Single substitutions in a minibinder modelled against dynein light chain Tctex-type 1

The target was dynein light chain Tctex-type 1 from Alveolata, a small subunit of the dynein motor complex. Its site comprised an exposed β-strand, the adjoining sheet face and a flanking helical surface.

Target sequence: MDDEGENEFVTEQVQEIAKHAINSTLTNVTYTREKVNQWCQQIIDSCLKELSKLDKPFKYCVTCIIMQKNGAPLHTAATAFWDTKTDGLCCMQVGNDTMDCIVTIYAMQI

Starting 90-residue minibinder: GAQLFIRAGADPDRPYPRSIRAPLPESLASSPQRANALVIQILRRFPEAQIDVGPDDDDDDVQTIEIYVEDEDRARAAREFLDRLLRRAQ

In silico complex, binder last:
């Protein structure tokens, strides 16, 4: 078991990065098809920028999906899924009244 | 509708000079989970690749995947691998 710690995937850091990126982009906005490209690119770029600041030997895959809701009332919520083999995986879902955003961050150790 | 964007790689601001691209079949474009799984499979096979998924420039209803790689040998291998994965997904 390698316990050096400096190369550790820290789930809480990655979850907070993803949640912050989504919220800073989508809080108080209503689904607008013409803006989805800009929102996704902004969210992904924010995630990648903050992930790079961790200065860890990971290669990151950031997926951003925005889906329009069918009118079901939802409060803004965050959900995370973790699949922990040798790589790090975080899936963060945040919704508002008109859309759900799912960000997945995969960290492959190099 | 759903808008699917994926970006993968260690250097998102500097794509490699070689790329291959293909449209995603509807079975993948309409399923965020399947599209994400495809990107992860490609990244596991080509860990140095950079991958972008997003709507086509000319047709918002078509999703495209683009894989950026370092050299021509990797581009040829990535094309063959992607073609195999896309045939299975149809």
């Amino acid at each position: 078991m390698d316990d050096e710690g400096e190369n550790e995937f820290v789930t809480e850091q990655v979850q907070e990065i993803a949640k912050h990126a989504i919220n800073s982009t989508l809080t108080n906005v209503t689904y607008t098809r013409e803006k989805v490209n800009q929102w996704c690119q902004q969210i992904i770029d924010s995630c990648l920028k903050e992930l790079s600041k961790l200065d860890k030997p990971f290669k990151y895959c950031v997926t951003c999906i925005i889906m329009q809701k069918n009118g079901a009332p939802l409060h803004t919520a965050a959900t995370a899924f973790w699949d922990t083999k040798t790589d790090g995986l975080c899936c963060m879902q945040v919704g508002n009244d008109t859309m759900d955003c799912i960000v997945t961050i995969y960290a492959m150790q190099i | 509708g759903a808008q699917l964007f994926i970006r993968a790689g260690a250097d998102p601001d500097r794509p490699y000079p070689r790329s291959i691209r293909a449209p995603l079949p509807e079975s993948l474009a309409s399923s965020p989970q399947r599209a994400n799984a495809l990107v992860i499979q490609i990244l596991r096979r080509f860990p140095e690749a950079q991958i972008d998924v997003g709507p086509d420039d000319d047709d918002d209803d078509v999703q495209t995947i683009e894989i950026y790689v370092e050299d021509e040998d990797r581009a040829r291998a990535a094309r063959e691998f992607l073609d195999r994965l896309l045939r299975r997904a149809q």

All structures were modelled, so every effect on binding is a prediction rather than a measurement. In the starting complex, the binder's first strand ran along target residues C61 to I65, while its second helix lay against target I65, T63, T104 and Y106. Each variant carried one substitution and was compared with the template, the best design up to that point.

D60A removed the charge from a binder loop residue that formed a salt bridge with target R33. The variant performed about as well as the template in silico and was not kept. Alanine made no stable target contact and the pose shifted, suggesting that the salt bridge added little net predicted affinity.

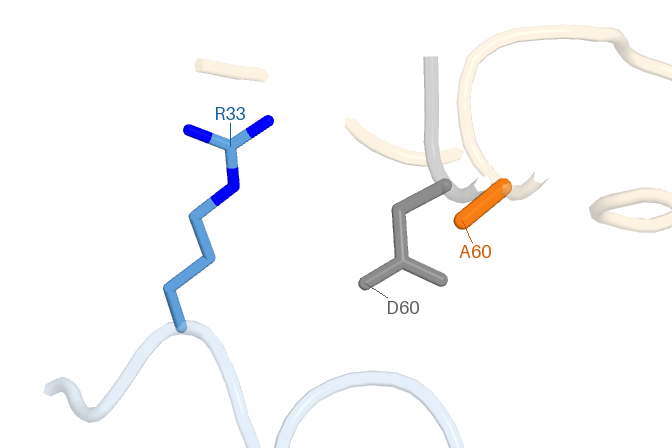
D60A beside target R33, with the old side chain gray, the new one orange and target residues blue. Only one of the repeated predictions is pictured each time, with dashes for its possible hydrogen bonds; the text goes by what most predictions agree on, which may be fewer bonds.

L43F placed an aromatic ring in the binder's second helix, where leucine had only grazed target C61 and M108. This variant was a better predicted binder and became the template. Phenylalanine lay against target K59, C61, Y106 and M108, probably covering a largely nonpolar patch that leucine scarcely reached in this pose.

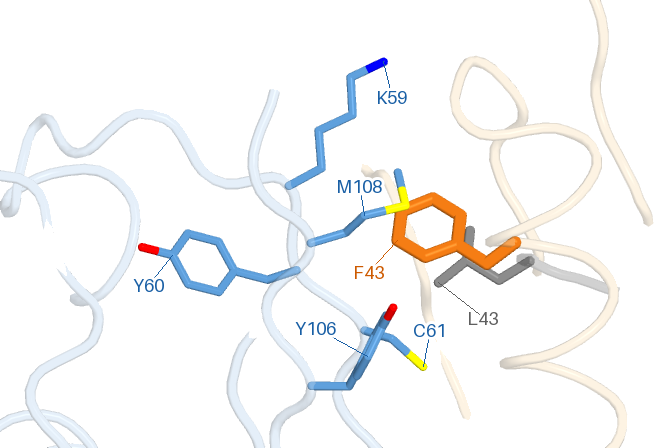
L43F with target K59, Y60, C61, Y106 and M108.

F5Y added a hydroxyl to a ring in the binder's first strand. F5 had contacted target N37, C40 and Q41 and shared a backbone hydrogen bond with C64. Predicted binding was essentially unchanged, and F5 stayed. Tyrosine kept these interactions except the one with Q41, while binder N36 lost its packing against target T63. The hydroxyl appeared to offer nothing useful.

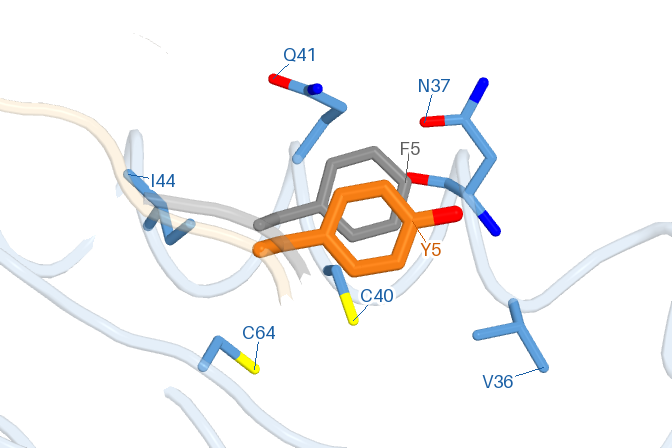
F5Y among target residues including N37, C40, Q41 and C64.

P32R put a long, charged side chain in the binder's second helix, replacing a proline that rested on target I65. The variant underperformed in silico. Arginine still met I65 and also reached target I102, but a charge may have been poorly accommodated beside these hydrophobic residues.

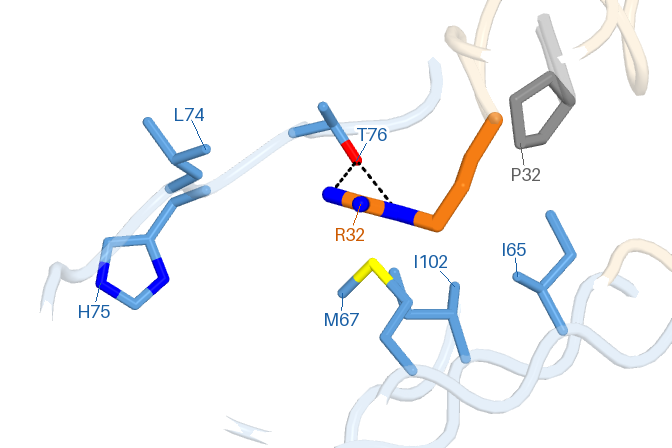
P32R with target I65, M67, L74, H75, T76 and I102.

Q33L made the next helix position nonpolar, where the binder's glutamine had brushed target A77 and A78. The result was a poorer predicted binder. Leucine retained only a glancing contact with A78, although binder I40 gained one with target W82. The substitution may have left a hydrophobic side chain with little to bury it.

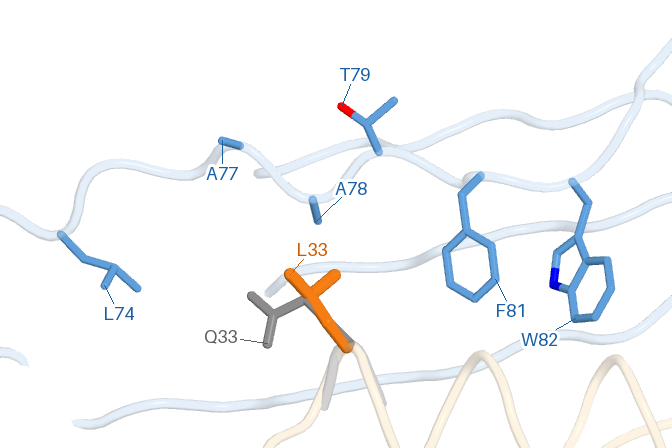
Q33L near target residues including A77, A78 and W82.

V39W greatly enlarged a residue of the same binder helix that had lightly touched target C61. It underperformed the template by a wide margin in silico. Tryptophan contacted target C61, T63 and Y106, and binder D61 gained a salt bridge with target R33, but binder N36 no longer packed against T63. Despite the added contacts, the bulk probably disturbed how the helix sat on the sheet.

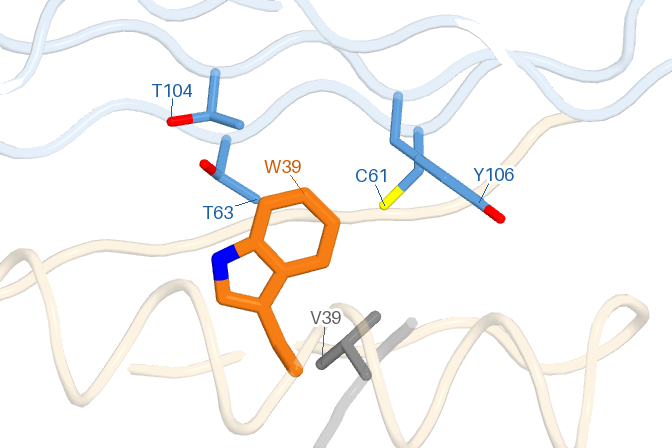
V39W with target C61, T63, T104 and Y106.

I6W introduced a large ring into the binder's first strand, where isoleucine sat against target T63. This was a poorer predicted binder. Tryptophan also contacted T63, so the contacts did not explain the loss. One possibility was that isoleucine, whose side chain branches at the β-carbon, better supported an extended strand.

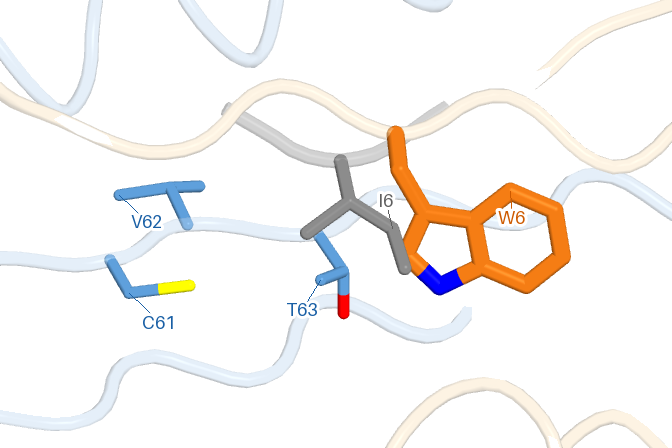
I6W opposite target C61, V62 and T63.

V39L lengthened the binder's valine, with its marginal contact to target C61, by a single carbon. The variant was a much poorer predicted binder. Leucine met target T63 instead, and binder N36 again lost its packing there. Together with V39W, this suggested that larger residues at position 39 crowded the space N36 used.

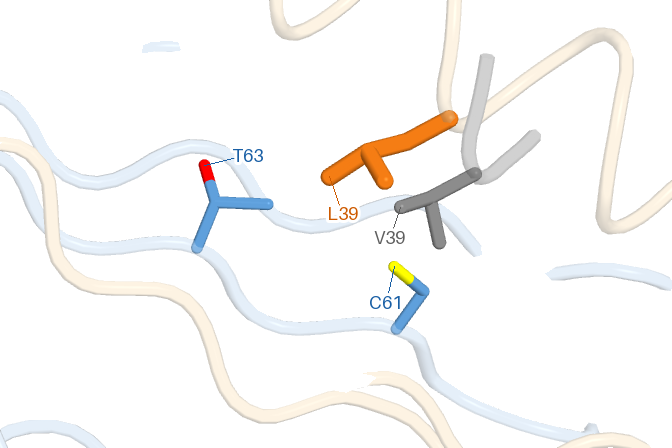
V39L beside target C61 and T63.

A8L enlarged a small residue in the binder's first strand that lay against target C61. It underperformed markedly in silico. Leucine kept that contact and extended to target K59. The position may have had room for little more than a methyl group, so that extra volume strained the fit between the strands.

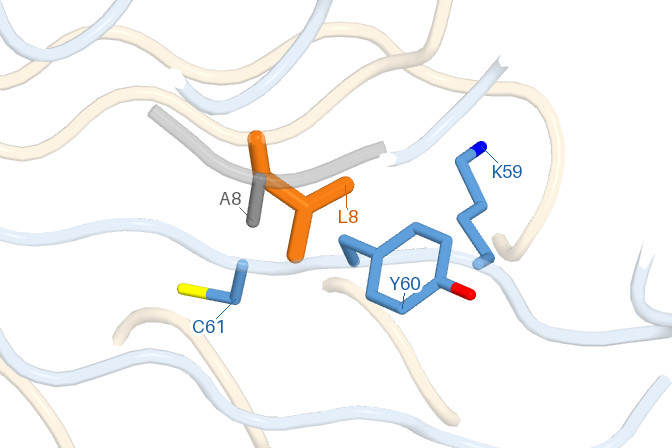
A8L with target K59, Y60 and C61.

Q3P altered the loop leading into the binder's first strand, where glutamine had made only faint contacts with target R33, V36, N37, C64, I65 and I66. The variant far outperformed the template in silico and replaced it. Proline settled against target V36, and binder A2 took over from L4 and P32 in contacting target I65. Binder N36 lost its packing against target T63, so that loss alone could not explain the position 39 results. Proline's restricted backbone may have held the entry to the strand in a favorable shape.

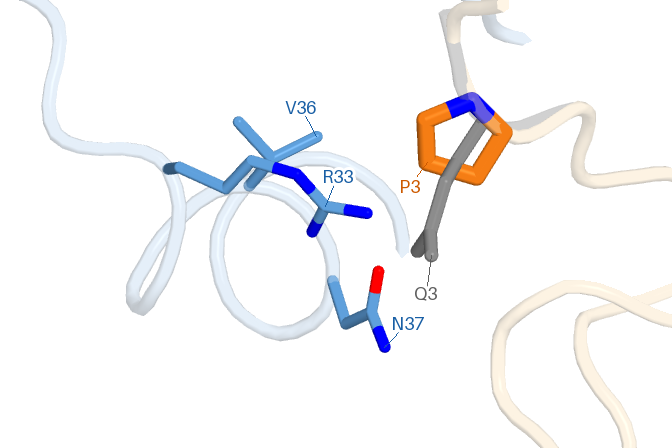
Q3P with target R33, V36 and N37.

I6L, made on the Q3P/L43F template, moved the branch point of the binder side chain touching target T63 without changing its size. It gave a much poorer predicted binder. Leucine contacted target C61 and T63, and binder P32 regained I65, but binder A2, P3 and F5 lost target I65, V36 and Q41, respectively. As with I6W, removing the β-branch may have changed how the strand was seated.

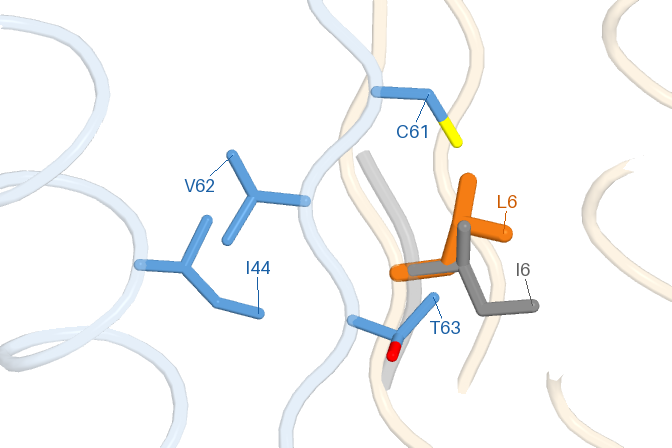
I6L with target I44, C61, V62 and T63.

I67V shortened a residue in the binder's fourth strand that had no persistent contact with the target. The variant was a comparable predicted binder and was not carried forward. Valine likewise stayed clear of the target, and the fold presumably tolerated the missing carbon.

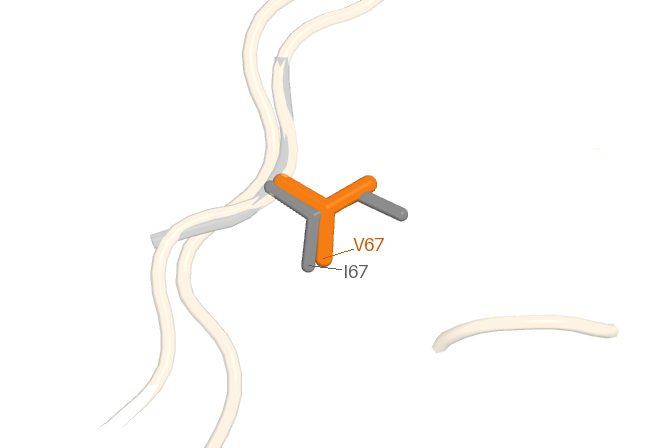
I67V, with no target residue near enough to be drawn.

F5P placed proline within the binder's first strand, where phenylalanine touched target N37, C40 and Q41 and paired with the backbone of C64. In silico, it underperformed severely. Proline still touched N37 and C40, but the Q41 contact and the C64 hydrogen bond disappeared. Other contacts rearranged, with binder A2 leaving target I65 and binder R7 leaving target L48. Proline has no amide hydrogen to donate, which probably disrupted the strand pairing that tyrosine had preserved.

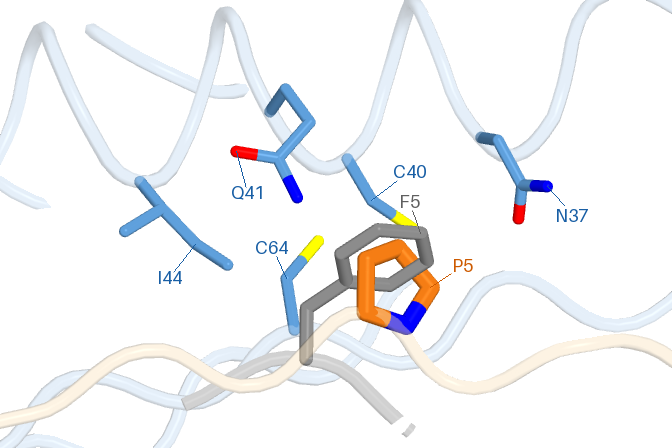
F5P with target N37, C40, Q41, I44 and C64.

D60E lengthened the acidic binder loop residue, which in this template formed a salt bridge with target R33 and a hydrogen bond with N37. The variant roughly matched the template in silico, and aspartate was retained. Glutamate held neither interaction steadily, agreeing with D60A that these probably solvent-exposed contacts were dispensable.

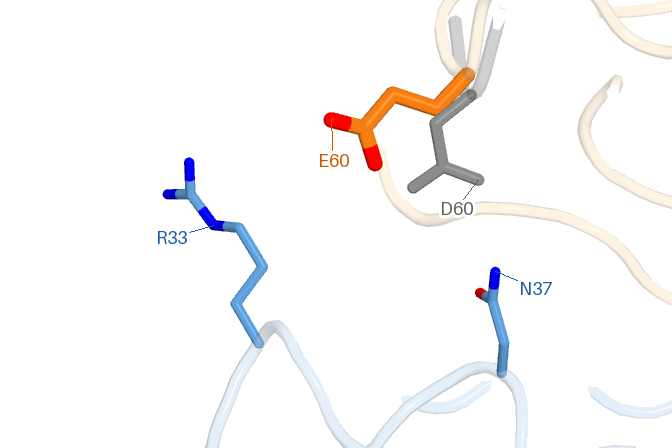
D60E near target R33 and N37.

P3F exchanged the binder proline resting on target V36 for an aromatic residue. The variant was a far poorer predicted binder. Phenylalanine contacted target Y31 and R33 and made a backbone hydrogen bond with I66, while binder G1 made another with target Q68. However, binder F5 lost target Q41, and target I65 passed from binder A2 back to L4 and P32. The new hydrogen bonds apparently could not compensate for losing the arrangement that proline favored.

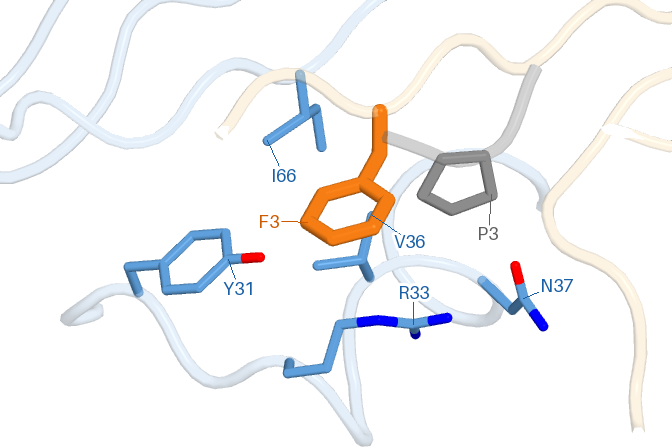
P3F with target Y31, R33, V36, N37 and I66.

F43L restored the original leucine to the binder's second helix, where phenylalanine now lay against target K59 alone. Predicted binding was about the same, and the template kept F43. Leucine contacted target C61 instead. The earlier advantage of the ring seemed to depend on context, fading once P3 was present and the ring covered less of the sheet.

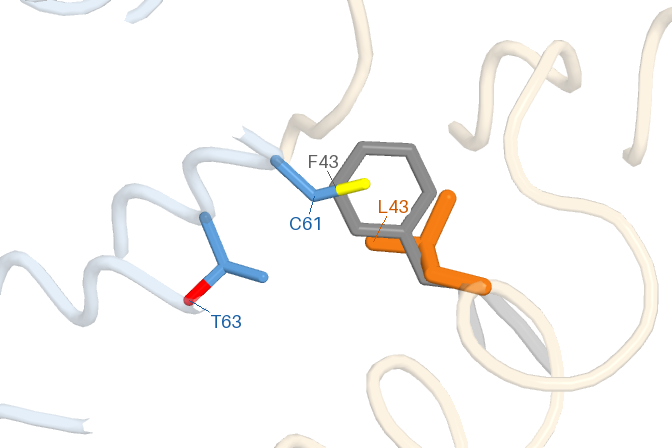
F43L with target C61 and T63, the old binder overlaid on the new pose.

I6Y substituted a polar aromatic residue for the binder isoleucine adjoining target T63. This variant greatly underperformed in silico. Tyrosine left T63 and only skimmed target I65. Binder F43 gained target C61 and Y106, but binder N36 lost its hydrogen bond to T63, and binder A2 and F5 lost target I65 and Q41. Like the other replacements at this position, it pointed to a need for isoleucine's compact, β-branched shape.

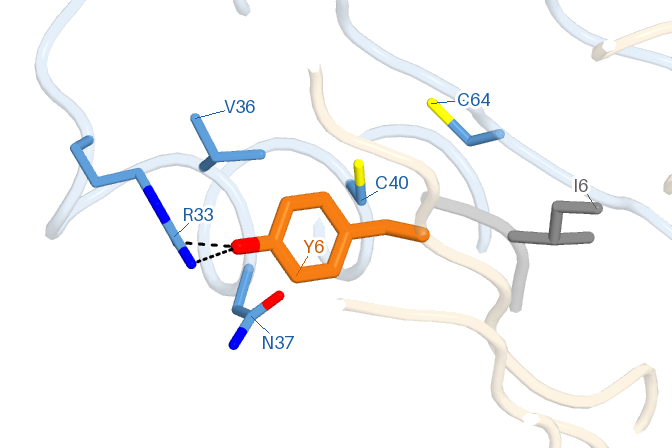
I6Y with target R33, V36, N37, C40 and C64, the old binder overlaid on the new pose.

The best design overall was Q3P/L43F, a far better predicted binder than the starting design, with a confidently modelled interface.

Final sequence: GAPLFIRAGADPDRPYPRSIRAPLPESLASSPQRANALVIQIFRRFPEAQIDVGPDDDDDDVQTIEIYVEDEDRARAAREFLDRLLRRAQ

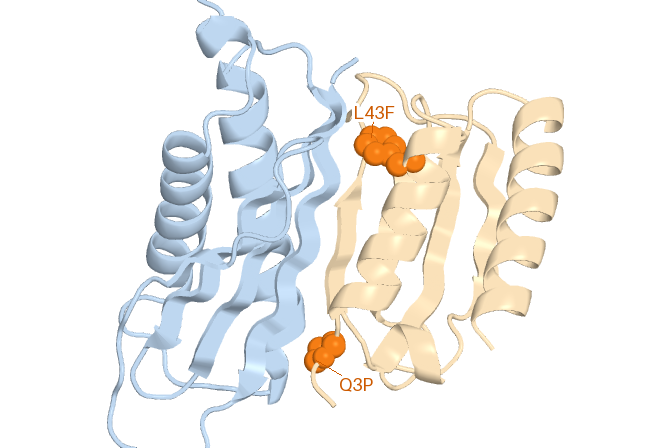
The whole final complex, with the target pale blue, the binder pale orange and the Q3P/L43F side chains as orange spheres.

The predictions favored a binder that paired a strand with the target's own, here through backbone hydrogen bonds from binder F5, R7 and G9 to target C64, V62 and Y60. Along this binder segment, they preferred proline at position 3 against target V36, phenylalanine or tyrosine at 5 against N37 and C40, isoleucine at 6 against T63, and alanine at 8 against C61. In the binder's second helix, they favored the small valine at 39 and, with P3 present, accepted either phenylalanine or leucine at 43.

The modelled interface also included salt bridges from binder R7, R44 and E48 to target D45, D87 and K59, a hydrogen bond from binder N36 to target T63, and binder I40 against target Y106, although none of these binder residues was varied. Binder positions 60 and 67 tolerated the changes tried. The predictions argued against larger residues at 8 and 39, replacement of I6 even by leucine, phenylalanine at 3, arginine at 32 and leucine at 33. They favored proline just ahead of the pairing strand, but not at position 5, where the backbone bonded to the target.